Interviewer: What is the target, and where does the binder sit?

Designer: The target is PssE from Altererythrobacter, possibly just one domain of it. The site is mostly helical, with hydrophobic side chains bordered by polar and positively charged ones. A 63-residue minibinder lays two helices across it.

Interviewer: The target sequence is: MILVTVGTQLPFDRLVQAMDAIQPGLGIEVIAQNWTGSYQPQNIAVQERFGPAEFEQLARHAALIVAHAGIGSVLTARRLGKPIVLMPRTAGFGEHRSDHQLATARKLVGKPGVFIAMDEAELPGAIAKGLAAGDISTAENRGARQLVDAVAEFIHEGGTR

The starting binder, our first baseline, is: SEENLSLEAVRNIKEIIMIAFEDELEEAKEEGVSEEEYERLLSEYEEFRRYARRFIKRIKENQ

Modelled complex:
Amino acid sequence: MILVTVGTQLPFDRLVQAMDAIQPGLGIEVIAQNWTGSYQPQNIAVQERFGPAEFEQLARHAALIVAHAGIGSVLTARRLGKPIVLMPRTAGFGEHRSDHQLATARKLVGKPGVFIAMDEAELPGAIAKGLAAGDISTAENRGARQLVDAVAEFIHEGGTR
Amino acid sequence: SEENLSLEAVRNIKEIIMIAFEDELEEAKEEGVSEEEYERLLSEYEEFRRYARRFIKRIKENQ
């Protein structure tokens, strides 16, 4: 299954709608956490939020995480050794006041286990790359896990953003 | 692969986390969150930076 999350700060209907349109061609179950989004999908399951234990179980079973460029989503993927596709919010769609997430996404290009879709047209390609990459060995690297776990302690609400 | 630390893996994770954290700080500033909320985020960022620096130093000293 593919887990989609938009965090718990802002809705991101453009991502949810794009995943809904893509899902029939993938043939993989897609579950989306859409926060306060108003889009009603036809092909994917949505829920406003998940409890921490349920979210972790979904993420553990996921072959891929698809998310906004939030630190909580990145930390979850790294802690569990999952590939992640990030799509930035943009000011042009009224999703943010500025395009700072576009700049952030550019900095993450080429990072291990991180795949960037600059817009919804790039999502199918990024998803294919993430699925082909599979789980990352970060979960086997004790030091990398220790660093990720420590960050989760500093930002107690990691999964809420 | 080894269960112990690769400095390269740890540095890559630190860089990814730094990039994401700095984006969250920029977003908070632009959205005009309360001074309290911004200071909390900044405190988290600075604590992470200090921890990561010490952690990498310890790995180097044990190699």

Designer: All structures and outcomes here are predicted rather than measured, so real binding may differ.

Interviewer: The first step is Leu5Ile/Glu31Asn, in the binder's first helix. Leu5 has no stable contact, and Glu31 grazes target Arg97. What consequence does this have for binding?

Designer: Essentially none is predicted, so the baseline stays. Ile5 brushes target Gly143 and Asn31 has no lasting partner, apparently trading one marginal contact for another.

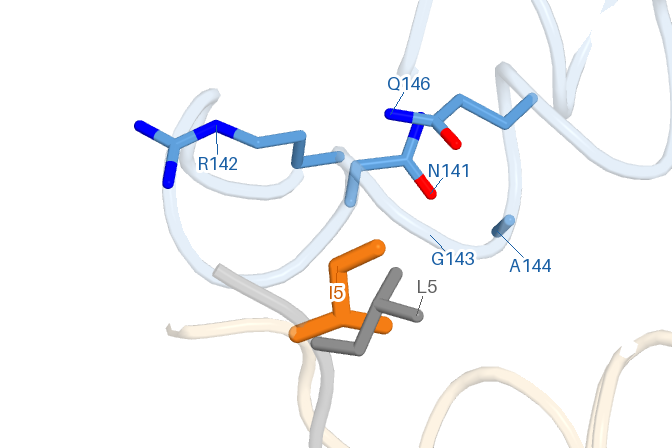
Leu5Ile near target Asn141 and Gly143, with the old side chain gray, the new one orange and target residues blue. Here and below, any dashes link polar atoms that lie close in one sampled model; the text follows the consensus of the predictions, so the two can differ.

Interviewer: Asn4, in the same helix, has no steady partner. In the model, does Asn4Ser tighten or loosen the complex?

Designer: Neither; the modelled complex is about as tight, and the baseline stands. Ser4 also makes no lasting contact, which probably explains it.

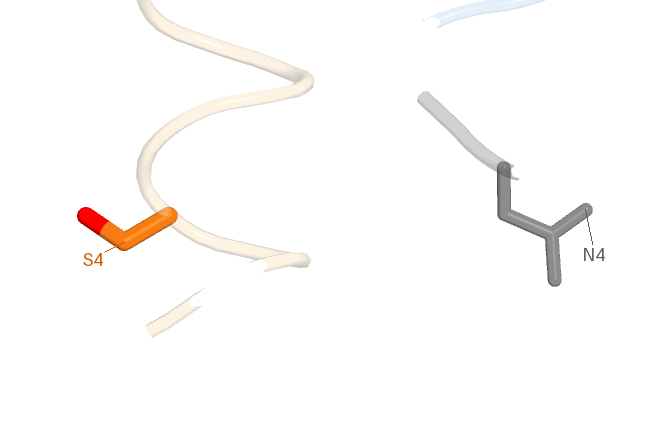
Asn4Ser, with the old binder overlaid on the new pose and no target residue close enough to draw.

Interviewer: Binder Ile16 rests against target Leu108 and Lys111, and Glu31 grazes Arg97. Would ordering Ile16Met/Glu31Gln give me a better binder?

Designer: No, a worse one is predicted, so both are dropped. Met16 additionally reaches target Arg78 and Val114, while Gln31 skims Gln9 and Leu10. Flexible methionine may fit less well despite its reach, but either mutation could be responsible.

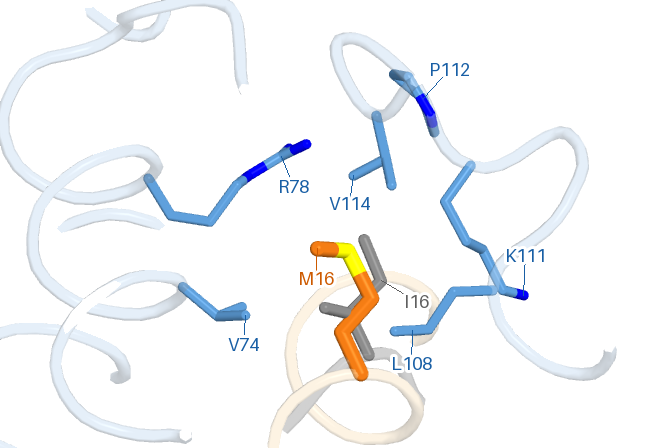
Ile16Met among target Arg78, Leu108, Lys111 and Val114.

Interviewer: In the first helix, Ser6 has no stable contact, while Ile13 lies against target Arg78, Ala144 and Val148. What does Ser6Glu/Ile13Glu do to binding?

Designer: Predicted binding becomes stronger, making this the baseline. Glu6 meets target Asn141 and Gly143, hydrogen-bonding to the latter's backbone. Glu13 keeps the Ala144 and Val148 contacts and forms a salt bridge with Arg78. Both plausibly help by pairing polar groups, though their shares can't be separated.

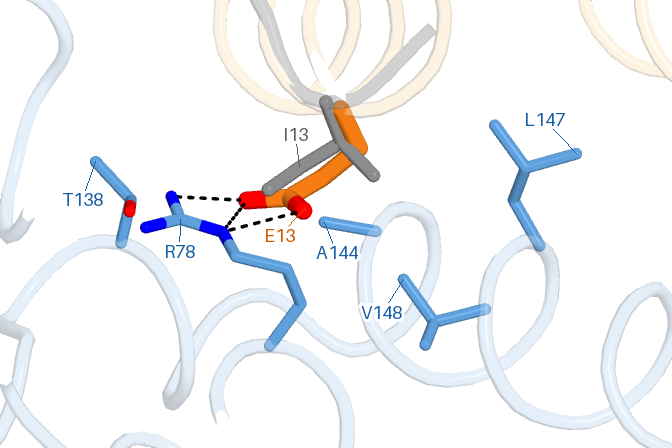
Ile13Glu beside target Arg78, Ala144 and Val148.

Interviewer: Binder Glu15 leans on target Lys111 and forms a salt bridge with it. Does Glu15Met tighten or loosen the modelled complex?

Designer: It loosens it, and we keep Glu15. Met15 finds no steady partner, and the binder adopts a different pose. The charge pair probably helps hold it in position.

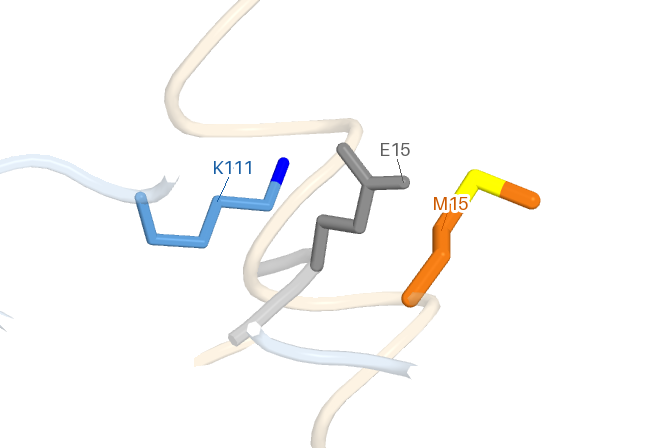
Glu15Met near target Lys111.

Interviewer: One turn along, Ile19 touches target Lys107 and Leu108. Would ordering Ile19Phe get me a better binder?

Designer: No, an equivalent one is expected, so Ile19 remains. The ring touches the same two residues, suggesting that extra bulk is tolerated but adds little.

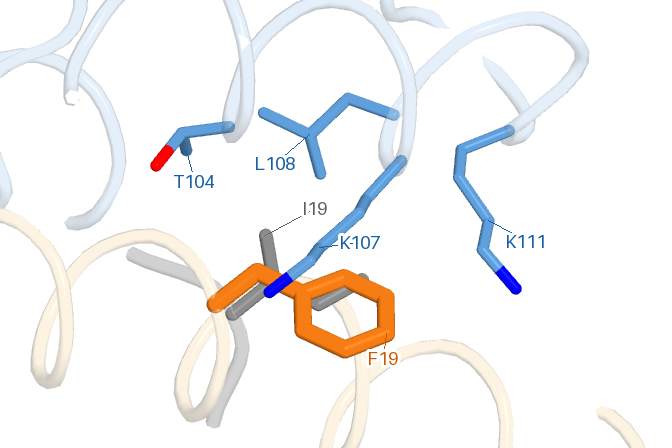
Ile19Phe beside target Lys107 and Leu108.

Interviewer: In the binder's second helix, Glu44 contacts target Phe154. What follows for binding from Glu44Trp?

Designer: Predicted binding is about the same, and the baseline holds. Trp44 rests on target Gly158 instead. Binder Glu31 gains a salt bridge to Arg161, while binder Phe21 and Phe55 lose hydrophobic contacts, so the changes may cancel.

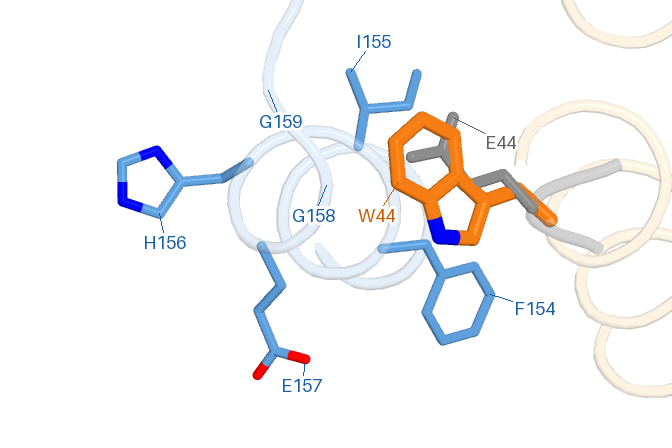
Glu44Trp near target Phe154 and Gly158.

Interviewer: Glu37, also in the second helix, only skims target Arg161. Does Glu37Gln make the computed complex tighter or looser?

Designer: Neither, so it isn't adopted. Neutral Gln37 loses that faint contact, which presumably contributes little.

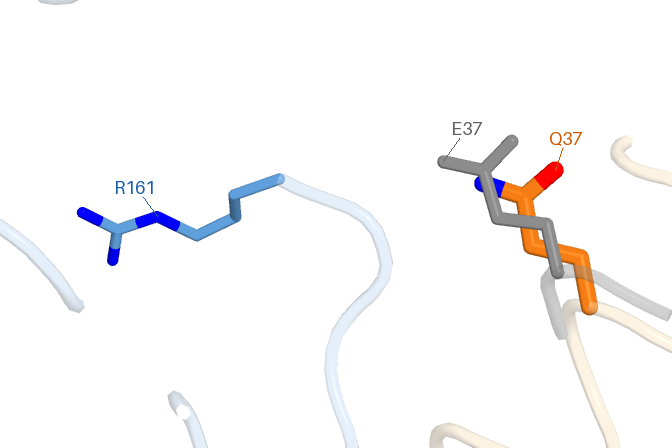
Glu37Gln with target Arg161.

Interviewer: Binder Ile16 now touches target Arg78, Leu108 and Lys111. Would I get a better binder by ordering Ile16Tyr?

Designer: No, the prediction is far worse, and Ile16 stays. Tyr16 adds target Val74, but binder Ile19 loses Leu108 and binder Ala20 loses Val74. The large ring may crowd its neighbours off the surface.

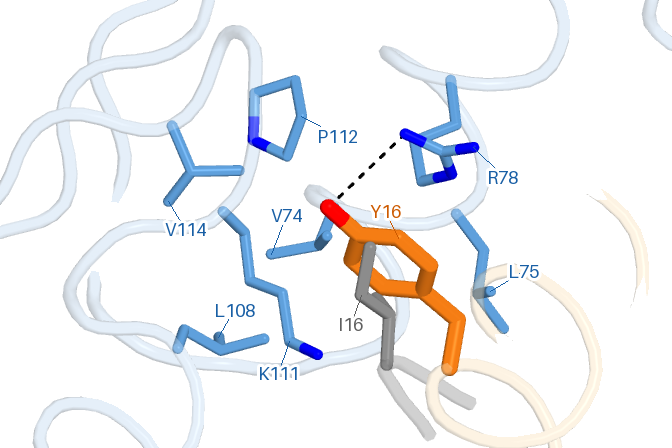
Ile16Tyr among target Val74, Arg78, Leu108 and Lys111.

Interviewer: Take Ile16Val/Arg40Lys. Ile16 has those same partners, and Arg40, in the second helix, brushes target His156. How does binding respond?

Designer: It weakens in the prediction, so neither is kept. Val16 retains its partners and Lys40 settles against His156, but binder Glu6 loses Gly143. Either mutation could be the cause, though the larger and smaller replacements together suggest that position 16 suits isoleucine's shape.

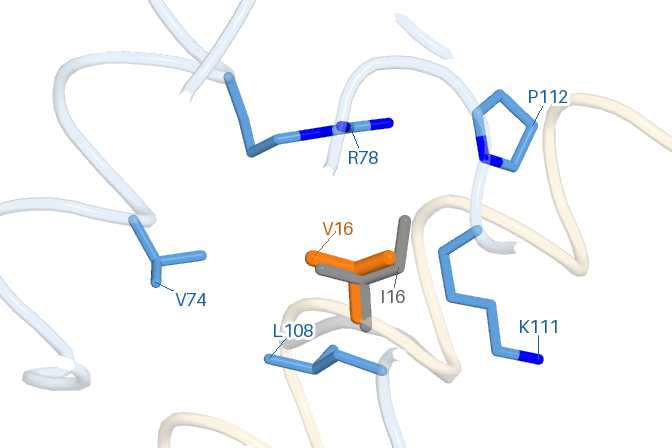
Ile16Val beside target Arg78, Leu108 and Lys111.

Interviewer: Binder Glu13 pairs with target Arg78 and touches Ala144 and Val148. In the model, does Glu13Asp tighten or loosen things?

Designer: Neither, and Glu13 stays. Asp13 keeps the salt bridge and both other partners, so charge seems to matter more here than length.

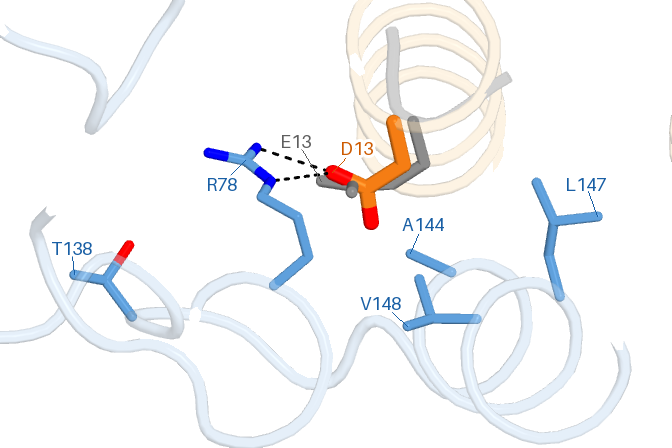
Glu13Asp beside target Arg78, Ala144 and Val148.

Interviewer: Binder Glu6 touches target Asn141 and hydrogen-bonds to Gly143's backbone. Asp23, further along that helix, hydrogen-bonds to target His100 and Thr104. Is Glu6Phe/Asp23Lys worth ordering as a better binder?

Designer: No, it's predicted to be equivalent, leaving the baseline in place. Phe6 keeps both partners and Lys23 lies against target Gln101 and Thr104, but those hydrogen bonds vanish. New ones, from binder Glu24 to Ile71's backbone and binder Glu26 to Thr104, may compensate.

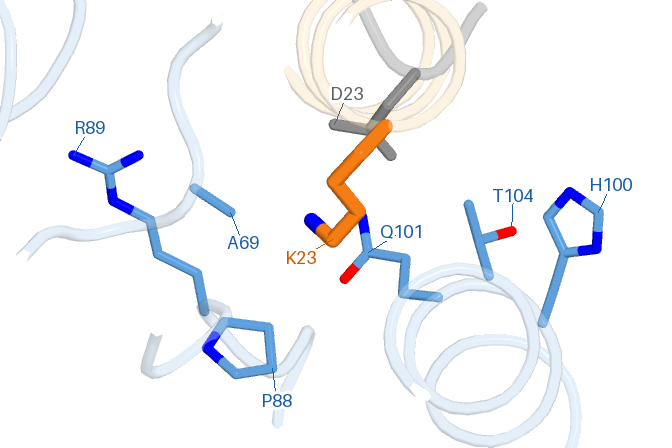
Asp23Lys near target His100, Gln101 and Thr104.

Interviewer: Ile17, midway along the first helix, contacts target Leu75, Val148 and Val151. What consequence does Ile17Phe have?

Designer: Binding is predicted to strengthen, and this becomes the baseline. Phe17 keeps those partners and adds target Arg78, while binder Phe21 gains Val151. A few contacts lapse elsewhere, but the ring probably fills this hydrophobic patch more completely.

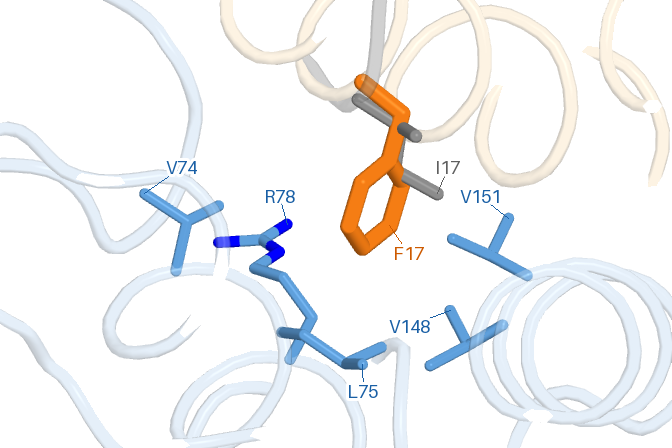
Ile17Phe among target Leu75, Arg78, Val148 and Val151.

Interviewer: Binder Phe21 sits against target Ile71, Val151 and Ile155. Does Phe21Trp tighten or loosen the modelled complex?

Designer: Neither, so Phe21 remains. Trp21 also reaches target Phe154, but binder Glu44 loses that same residue, perhaps making it an even exchange.

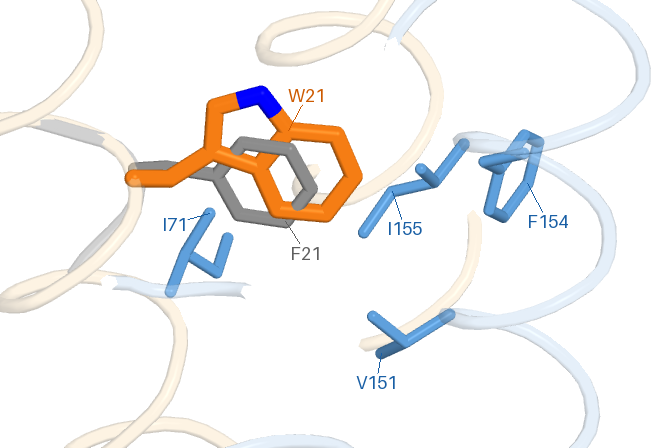
Phe21Trp among target Ile71, Val151, Phe154 and Ile155.

Interviewer: In the second helix, Phe55 touches target Gly143, Gln146 and Leu147. Would ordering Phe55Leu give me a better binder?

Designer: Yes, a better one is predicted, and it becomes the baseline. Leu55 keeps all three partners, while binder Phe48 and Ala52 gain contact with Leu147. The smaller side chain may let this helix settle closer.

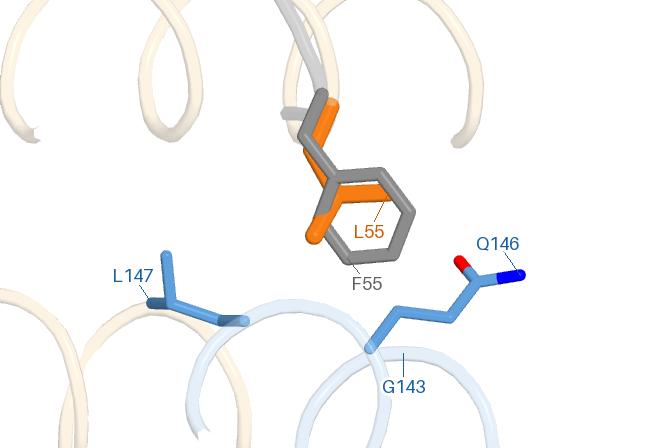
Phe55Leu beside target Gly143, Gln146 and Leu147.

Interviewer: Binder Leu5 now grazes target Asn141. What does Leu5Ala mean for binding?

Designer: No real change is predicted, so the baseline stays. Ala5 grazes Asn141 too, suggesting this side chain matters little.

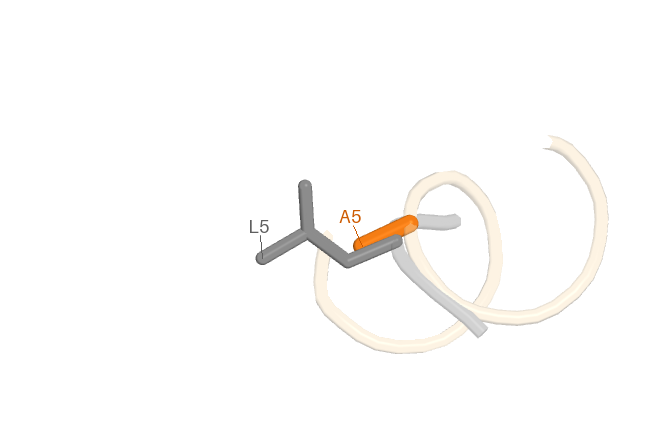
Leu5Ala, with no target residue near enough to draw.

Interviewer: Which design is best overall?

Designer: The one carrying Ser6Glu/Ile13Glu/Ile17Phe/Phe55Leu. It is predicted to be far better than the start, with a confidently modelled interface.

Its sequence is: SEENLELEAVRNEKEIFMIAFEDELEEAKEEGVSEEEYERLLSEYEEFRRYARRLIKRIKENQ

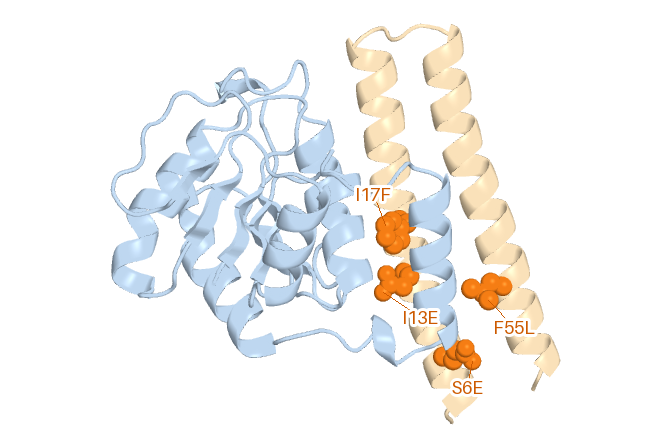
The final complex, with the target pale blue, the binder pale orange and side chains differing from the start as orange spheres.

Interviewer: What does this target want from a binder?

Designer: The predictions favor a closely fitted hydrophobic centre. That means binder Ile16 against target Leu108, Phe17 against Leu75 and Val151, and an aromatic at 21 against Ile71 and Ile155. On the second helix, binder Phe48 and Tyr51 cover target Leu147 and Phe154, though neither is varied here, and leucine is preferred to phenylalanine at 55.

Around that centre, they favor acids facing the target's positive charges: glutamate or aspartate at binder position 13 for Arg78, and Glu15 for Lys111. Binder Glu6 adds a backbone hydrogen bond that appears replaceable.

They argue against removing the charge at 15 or replacing Ile16, especially with tyrosine. They show little return from larger rings at 19, 21 or 44, or from adjusting peripheral positions 4, 5 and 37.